The target was tRNA-specific adenosine deaminase from Pseudomonadota.

Target sequence: MINPQDERAMRIALDQALNAQLAGEVPVGAVIMREGQVLATGYNRPITTHDPTAHAEIVAMRHAAHLLENYRLPDCELYVTLEPCAMCAMAIMHARFKRVVFGAFDPKTGAAGSVVDLFAQPQLNHHTVVQGGVLADASAQMLREFFAQRRALQRAERDAQLPVPDDPGDEPIPTGDACELPMHDEPGSS

Starting minibinder sequence: QSPEEAMDAEVAINMWYSEIMQEARTPEQIRAIGRRFKALSPRDFALFLEFLKEENREVYDIVTQ

This is the structural model for those sequences.
């Protein structure tokens, strides 16, 4: 049974994920709760900020640490829409979060059980409680919609680069098709 | 094995395909990404190959070389 407070917090994190999606970023969002109140939020933005560490969790935790004037965030709970990667898992433990709750599992880079489980390593210095699968279907659906849109853009780009057929009566592909669109290789994506 | 892994195939396929389309510049890089995916989940990789046949045959041909 999902705790209603966890569901509420995860919906706030999903709202943050929409900001990432609107910026053309993979839609991952995070919220940090302290004593039942929202302390800080963040969304995935490594491409737009040119910062390979700007995952939703890191953005939110930097904000929370600034507000509390402390890099350790005891008594805080982190909610994130996608399973943390290894970078974020270690940052979460270094920040001493009491608990982390995530939505969808990340089969490519997830470090809370999918690829490795850094939270279950007794050799590490901190015991953050981990729970996954909260509103996982909503998180996964947002990811599927984002990637479907990206694939559609990629197909259109491939098709626009095909030679014009030898039929002499057709209109050529417009010369303005040179890409000034955000789907050029972003500096952070190469 | 956890039920989370059964749900993850579609997400996995999308994440790996996105990495290929955004990051790879050469056929060798495409094959390297494919090998990493296959090593993590041979079952999801088999589904990925079926996805590629419809979505992008050129990538399918490279990955299966």
């Amino acid at each position: 049974m999902i705790n209603p407070q966890d569901e509420r917090a995860m919906r706030i994190a999903l709202d943050q994920a929409l900001n990432a999606q609107l910026a053309g970023e993979v839609p991952v969002g995070a919220v940090i709760m302290r004593e039942g109140q929202v302390l800080a939020t963040g969304y995935n933005r490594p491409i737009t900020t040119h910062d390979p560490t700007a995952h939703a969790e890191i953005v939110a935790m930097r904000h929370a640490a600034h507000l509390l004037e402390n890099y350790r965030l005891p008594d805080c709970e982190l909610y994130v829409t996608l399973e943390p990667c290894a970078m974020c898992a270690m940052a979460i433990m270094h920040a001493r979060f009491k608990r982390v709750v995530f939505g969808a599992f990340d089969p490519k880079t997830g470090a809370a059980g999918s690829v490795v489980d850094l939270f279950a390593q007794p050799q590490l210095n901190h015991h953050t409680v981990v729970q996954g699968g909260v509103l996982a279907d909503a998180s996964a659906q947002m990811l599927r919609e984002f990637f479907a849109q990206r694939r559609a853009l990629q197909r259109a780009e491939r098709d626009a680069q095909l030679p014009v057929p030898d039929d002499p009566g057709d209109e050529p592909i417009p010369t303005g098709d040179a890409c000034e669109l955000p789907m050029h290789d972003e500096p952070g994506s190469s | 094995q956890s039920p989370e892994e059964a749900m993850d195939a579609e997400v996995a396929i999308n994440m790996w395909y996105s990495e290929i389309m955004q990051e790879a510049r050469t056929p060798e890089q495409i094959r390297a990404i494919g090998r990493r995916f296959k090593a993590l989940s041979p079952r999801d990789f088999a589904l990925f190959l079926e996805f590629l046949k419809e979505e992008n045959r050129e990538v399918y041909d490279i990955v299966t070389q």

All structures and binding outcomes described here were computed rather than measured.

The first variant carried N56D in a binder loop, and its predicted engagement of the target waned relative to the start. N56 had only grazed target R158, and with D56 the binder could not be placed reliably. An acid near an arginine might have seemed favorable, so that contact did not explain the loss.

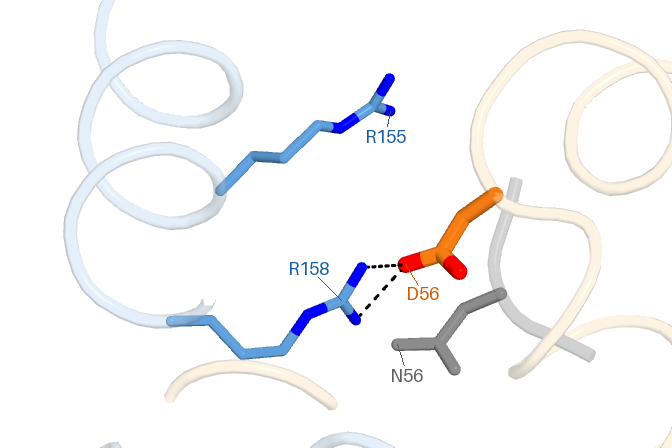
N56D beside target R155 and R158, with the old side chain in gray, the new one in orange and target residues in blue. The close-ups each come from a single predicted structure, whose polar contacts are dashed; the text follows the consensus of the predictions, so the two can differ.

Judged against the starting design, S18D in helix 1 conferred improved predicted binding. S18 had rested on target F147 and hydrogen-bonded to target R150. In a shifted pose, D18 kept the F147 contact, packed against R150 and formed a salt bridge with it. A full negative charge probably suited the arginine better than a neutral hydroxyl. This variant became the working design.

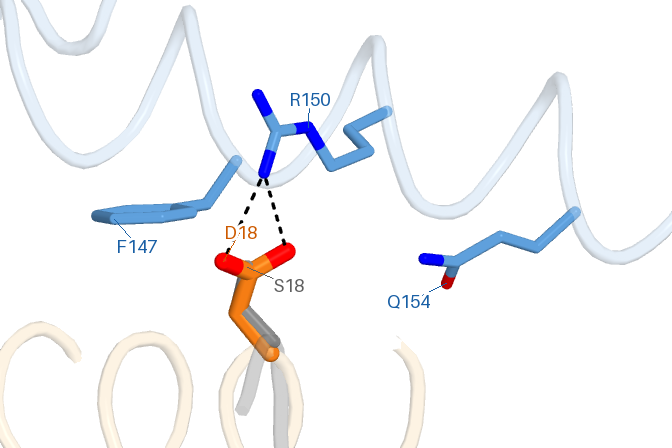
S18D with target F147, R150 and Q154.

Versus the working design, F51P was predicted to be the weaker binder. F51 in helix 3 had lain against target R151, whereas P51 found no lasting partner. The pose moved, binder M15 lost target L82 and D106, and binder L40 lost target V115. Proline lacks a backbone amide hydrogen, so it may have distorted the helix as well as removing the aromatic surface.

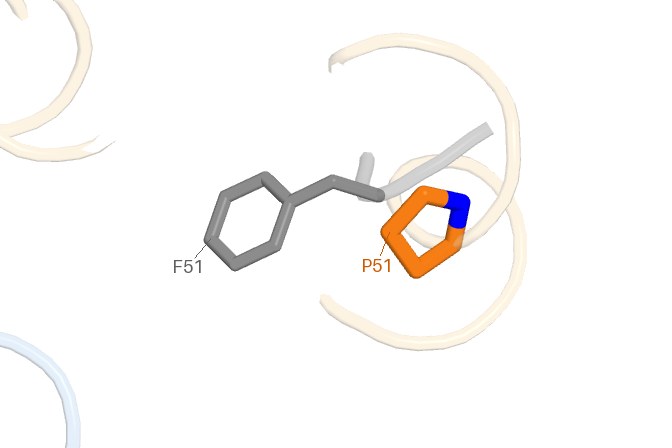
F51P, with the old binder laid onto the new pose and no target residue near enough to draw.

Modelled engagement by the D18G+E55D variant waned sharply, and no dependable pose emerged. D18 had paired with target R150, while E55 in helix 3 had formed salt bridges with target R151, R155 and R158. Glycine removed one carboxylate and aspartate shortened the reach of the other. Either could have mattered, but their effects were not separated.

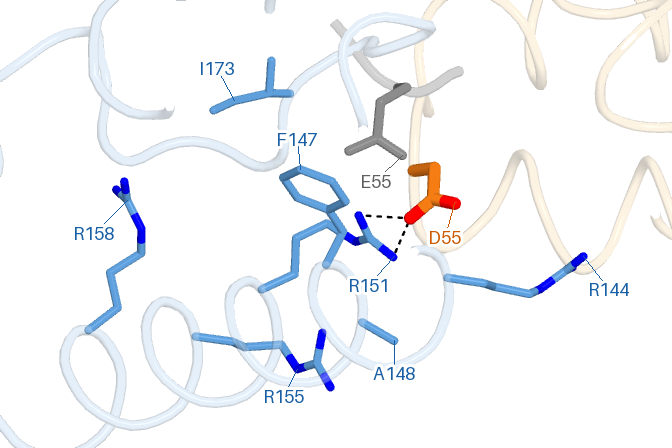
E55D with nearby target residues, including R151, R155 and R158.

Judged against the working design, E10R conferred diminished predicted binding. E10 in helix 1 had formed a salt bridge with target R144. R10 still lay against R144 but brought positive charges together, the likely source of the penalty. The shifted pose added a contact between binder P3 and target F105, which evidently did not compensate.

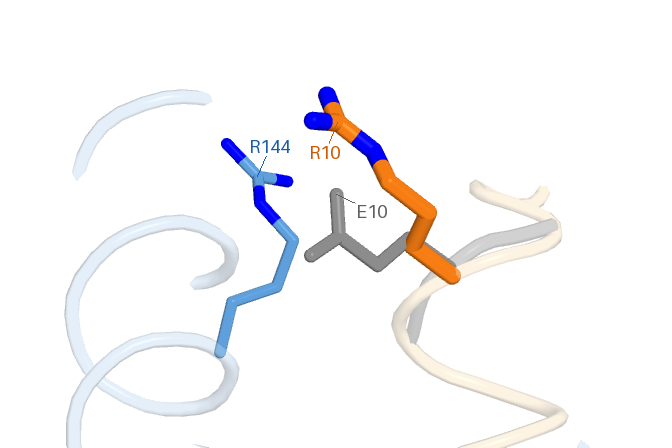
E10R with target R144.

Versus the working design, V11I was computed to be much the stronger binder. V11 in helix 1 had touched target A140 and R144. As the pose adjusted, I11 kept A140 and met target P107 in place of R144. The extra carbon plausibly filled the nonpolar space between the alanine and proline more completely. V11I joined S18D in the working design.

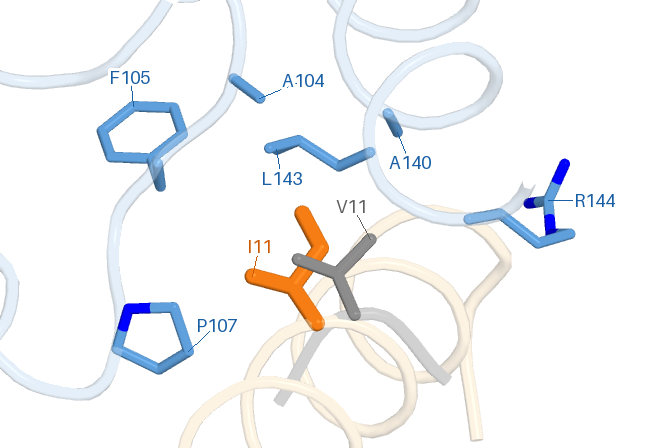
V11I with target A104, F105, P107, A140, L143 and R144.

Predicted engagement by the M21E+S41N variant persisted essentially unchanged. Like methionine, E21 in helix 1 leaned on target Q154, and it added a salt bridge to target R158. Binder loop position 41 had no regular contact as either residue. The new ion pair may have only repaid the cost of taking its charges out of water, although the paired substitution left this uncertain. Neither change was kept.

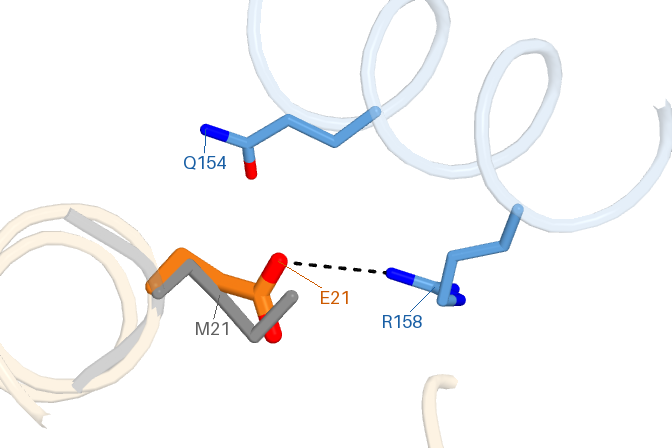
M21E with target Q154 and R158.

Judged against the working design, M21Q conferred no appreciable change in modelled binding. Glutamine lay against target Q154 as methionine had, suggesting that a flexible side chain of similar length could serve here even when polar. M21 was retained.

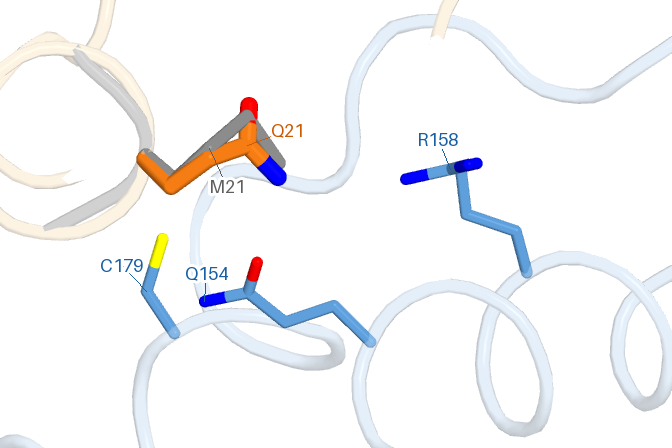
M21Q with target Q154, R158 and C179, the old binder laid onto the new pose.

Versus the working design, E10K+E58N was predicted to be by far the weaker binder, and its placement on the target was uncertain. Lysine replaced the acidic partner of target R144 with a positive charge, while E58 in helix 4 had made no persistent target contact. Repulsion at position 10 would agree with E10R, but a contribution from E58N could not be excluded.

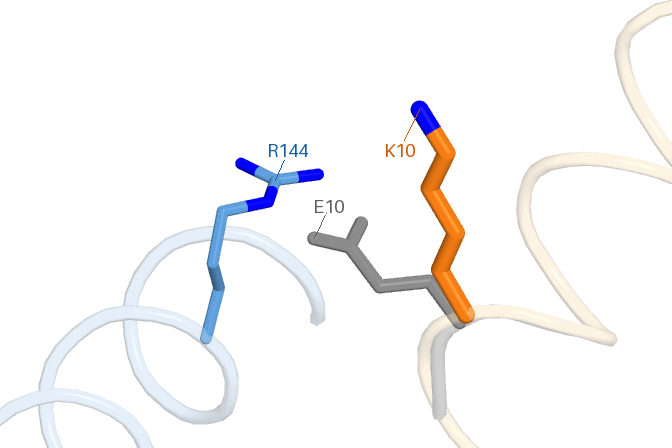
E10K with target R144, the variant laid onto the earlier design's pose.

Computed engagement by the M21T variant fell steeply. T21 hydrogen-bonded to target Q154 instead of packing against it. Binder M7 gained contact with target D137 and binder Y17 a hydrogen bond to target R158, but binder Q22 left target R150 and binder E55 lost its salt bridge to target R151. Since glutamate and glutamine had been tolerated, the problem was probably threonine's short, beta-branched shape, which suits helices less well, rather than its polarity.

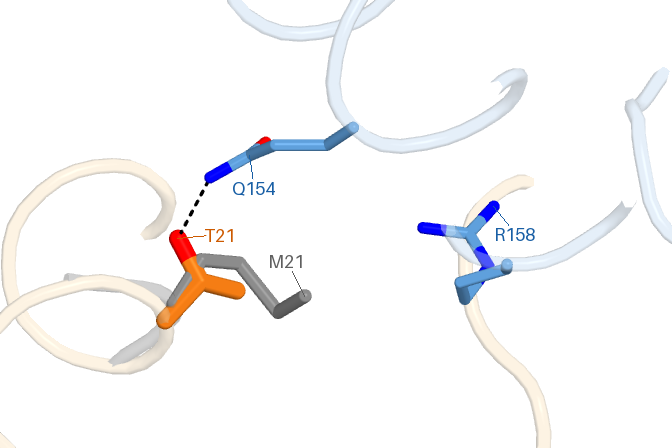
M21T with target Q154 and R158.

Judged against the working design, D8N+E54S conferred improved predicted binding. Position 8 in helix 1 only brushed target F105 and P107 before and after, and position 54 in helix 3 had no stable target contact in either form. The contacts did not explain the gain, and neither substitution could be credited alone. Both were carried forward with S18D and V11I.

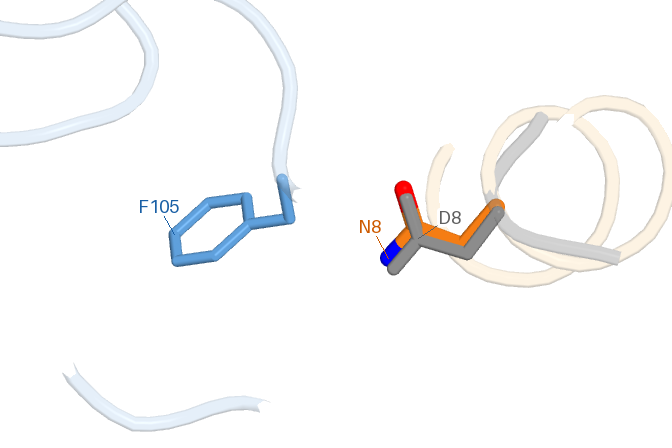
D8N with target F105.

Versus this working design, E19W was modelled as the weaker binder. E19 in helix 1 had both packed against target K108 and paired with its charge. Tryptophan preserved only the packing, and the altered pose also brought binder L40 against K108. Nonpolar contact apparently could not replace the salt bridge.

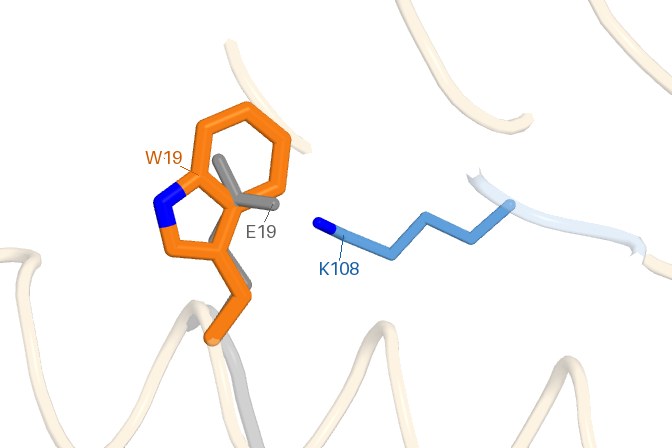
E19W with target K108.

Predicted engagement by the N56M variant waned. In the working design, loop residue N56 rested against target R158, but M56 held no consistent contact. The pose shifted, and binder E55 lost its packing against target R151 and its backbone hydrogen bond to R158. With aspartate also disfavored, asparagine may have supported a loop shape that positioned E55.

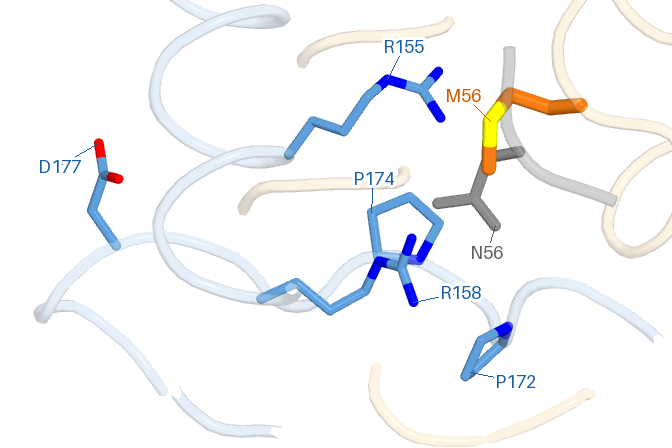
N56M with nearby target residues, including R155 and R158.

Judged against the working design, E10W+L40V conferred greatly diminished predicted binding. In a changed pose, W10 merely skimmed target R144, and the salt bridge was gone. L40 in helix 2 had lightly touched target P107, K108 and V115, of which V40 reached only P107. Losing the acid fitted the other position 10 results, though the shorter valine may have added to the cost.

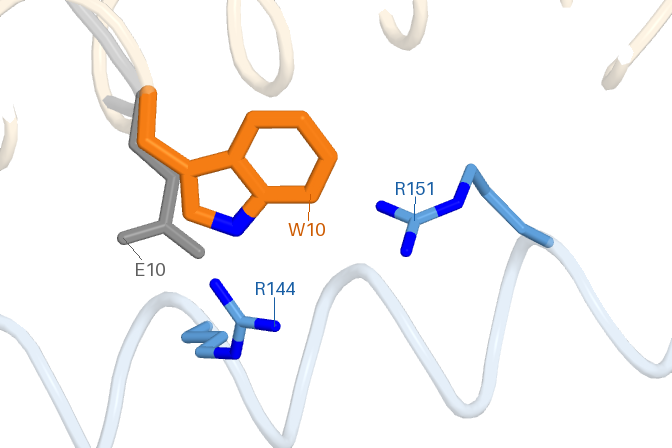
E10W with target R144 and R151, the old binder laid onto the new pose.

Versus the working design, A12L was expected to bind more weakly. A12 in helix 1 had sat against target P107, and leucine extended that contact to target K108. However, binder M15 lost target L82, and binder E19 no longer packed against K108. The larger side chain probably crowded a site where alanine let its neighbors fit.

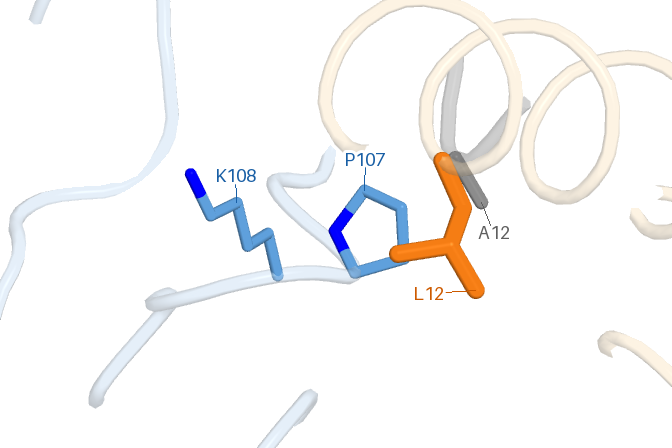
A12L with target P107 and K108.

Modelled engagement by the E4I variant stayed about the same, although the pose moved. E4, near the start of helix 1, had made only glancing contact with target F105, and I4 made none that lasted. The position seemed too peripheral for a hydrophobic side chain to help, and E4 was retained.

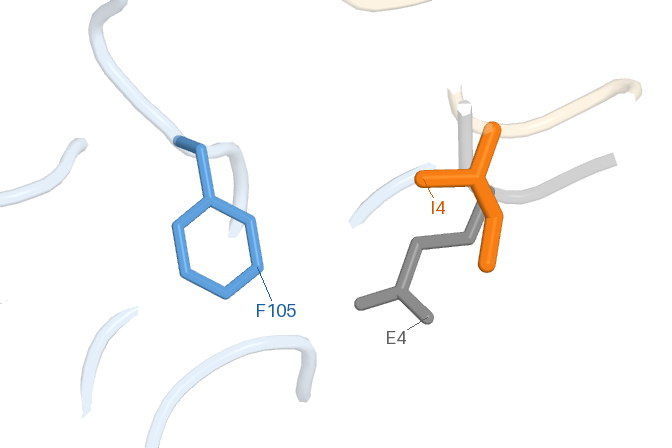
E4I with target F105.

Judged against the working design, Y17E conferred diminished computed binding. Y17 in helix 1 had packed against target R151, and glutamate exchanged that for a salt bridge. As the pose shifted, binder M21 left target Q154. Binder E55 lost its packing against R151, and its backbone hydrogen bond moved from target R158 to R155. The broad aromatic face appeared more useful beside R151 than another charge.

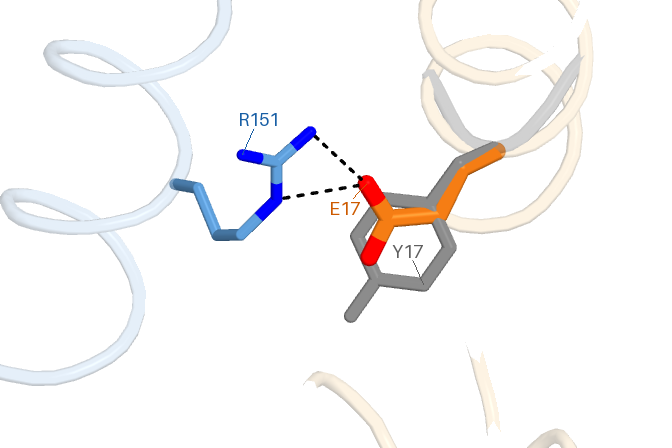
Y17E with target R151, the old binder laid onto the new pose.

Versus the working design, N14H was predicted to be the weaker binder. Like N14 in helix 1, histidine touched target F147 and hydrogen-bonded to target R151, and it also reached target R144. The bulkier ring may have forced the accompanying change of pose, but the contacts alone did not account for the decline.

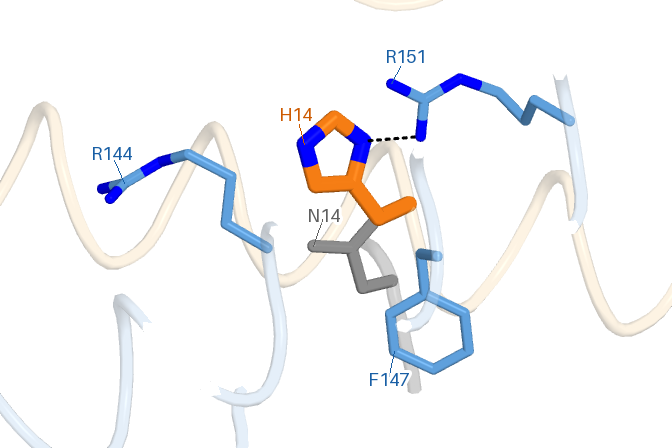
N14H with target R144, F147 and R151.

The best design overall carried D8N+V11I+S18D+E54S. Its predicted binding was far better than that of the start, and its interface was modelled with confidence.

Final sequence: QSPEEAMNAEIAINMWYDEIMQEARTPEQIRAIGRRFKALSPRDFALFLEFLKSENREVYDIVTQ

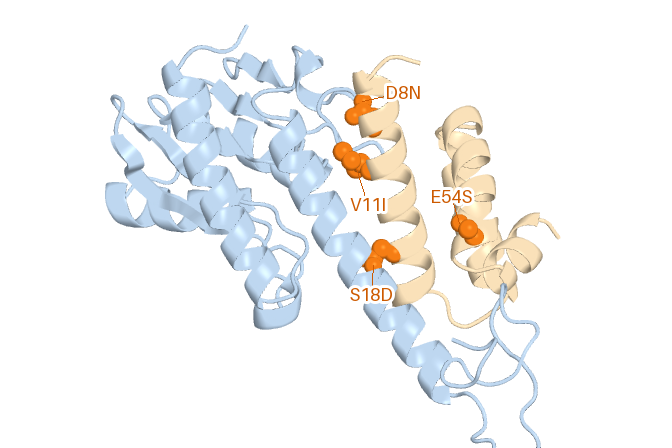
The final complex, with the target in pale blue, the binder in pale orange and the side chains of D8N+V11I+S18D+E54S as orange spheres.

Overall, the predictions favored a binder that met this target's basic residues with well-placed acids, mostly along helix 1. Binder E10 paired with target R144, D18 with target R150 and E19 with target K108, while E55 in helix 3 paired with target R151 and R155. They also favored closely fitted nonpolar side chains: isoleucine at binder position 11 between target P107 and A140, and a small alanine at 12. Binder M15, which was never varied, lay against target L82, D106, K108 and F147.

Around target R151, the preferred binder residues were aromatic Y17 and F51 and a compact, hydrogen-bonding N14, with N56 beside target R158. Binder position 21 accepted long side chains without beta branching, and N8 and S54 were favored as a pair for reasons that remained unclear. The predictions argued against positive charge at binder position 10, replacing the paired acids, added bulk at 12 or 14, threonine at 21 and proline at 51. Nor did they reward every acid placed near an arginine: one helped at 18, made little difference at 21 alongside S41N, and hurt at 17 and 56.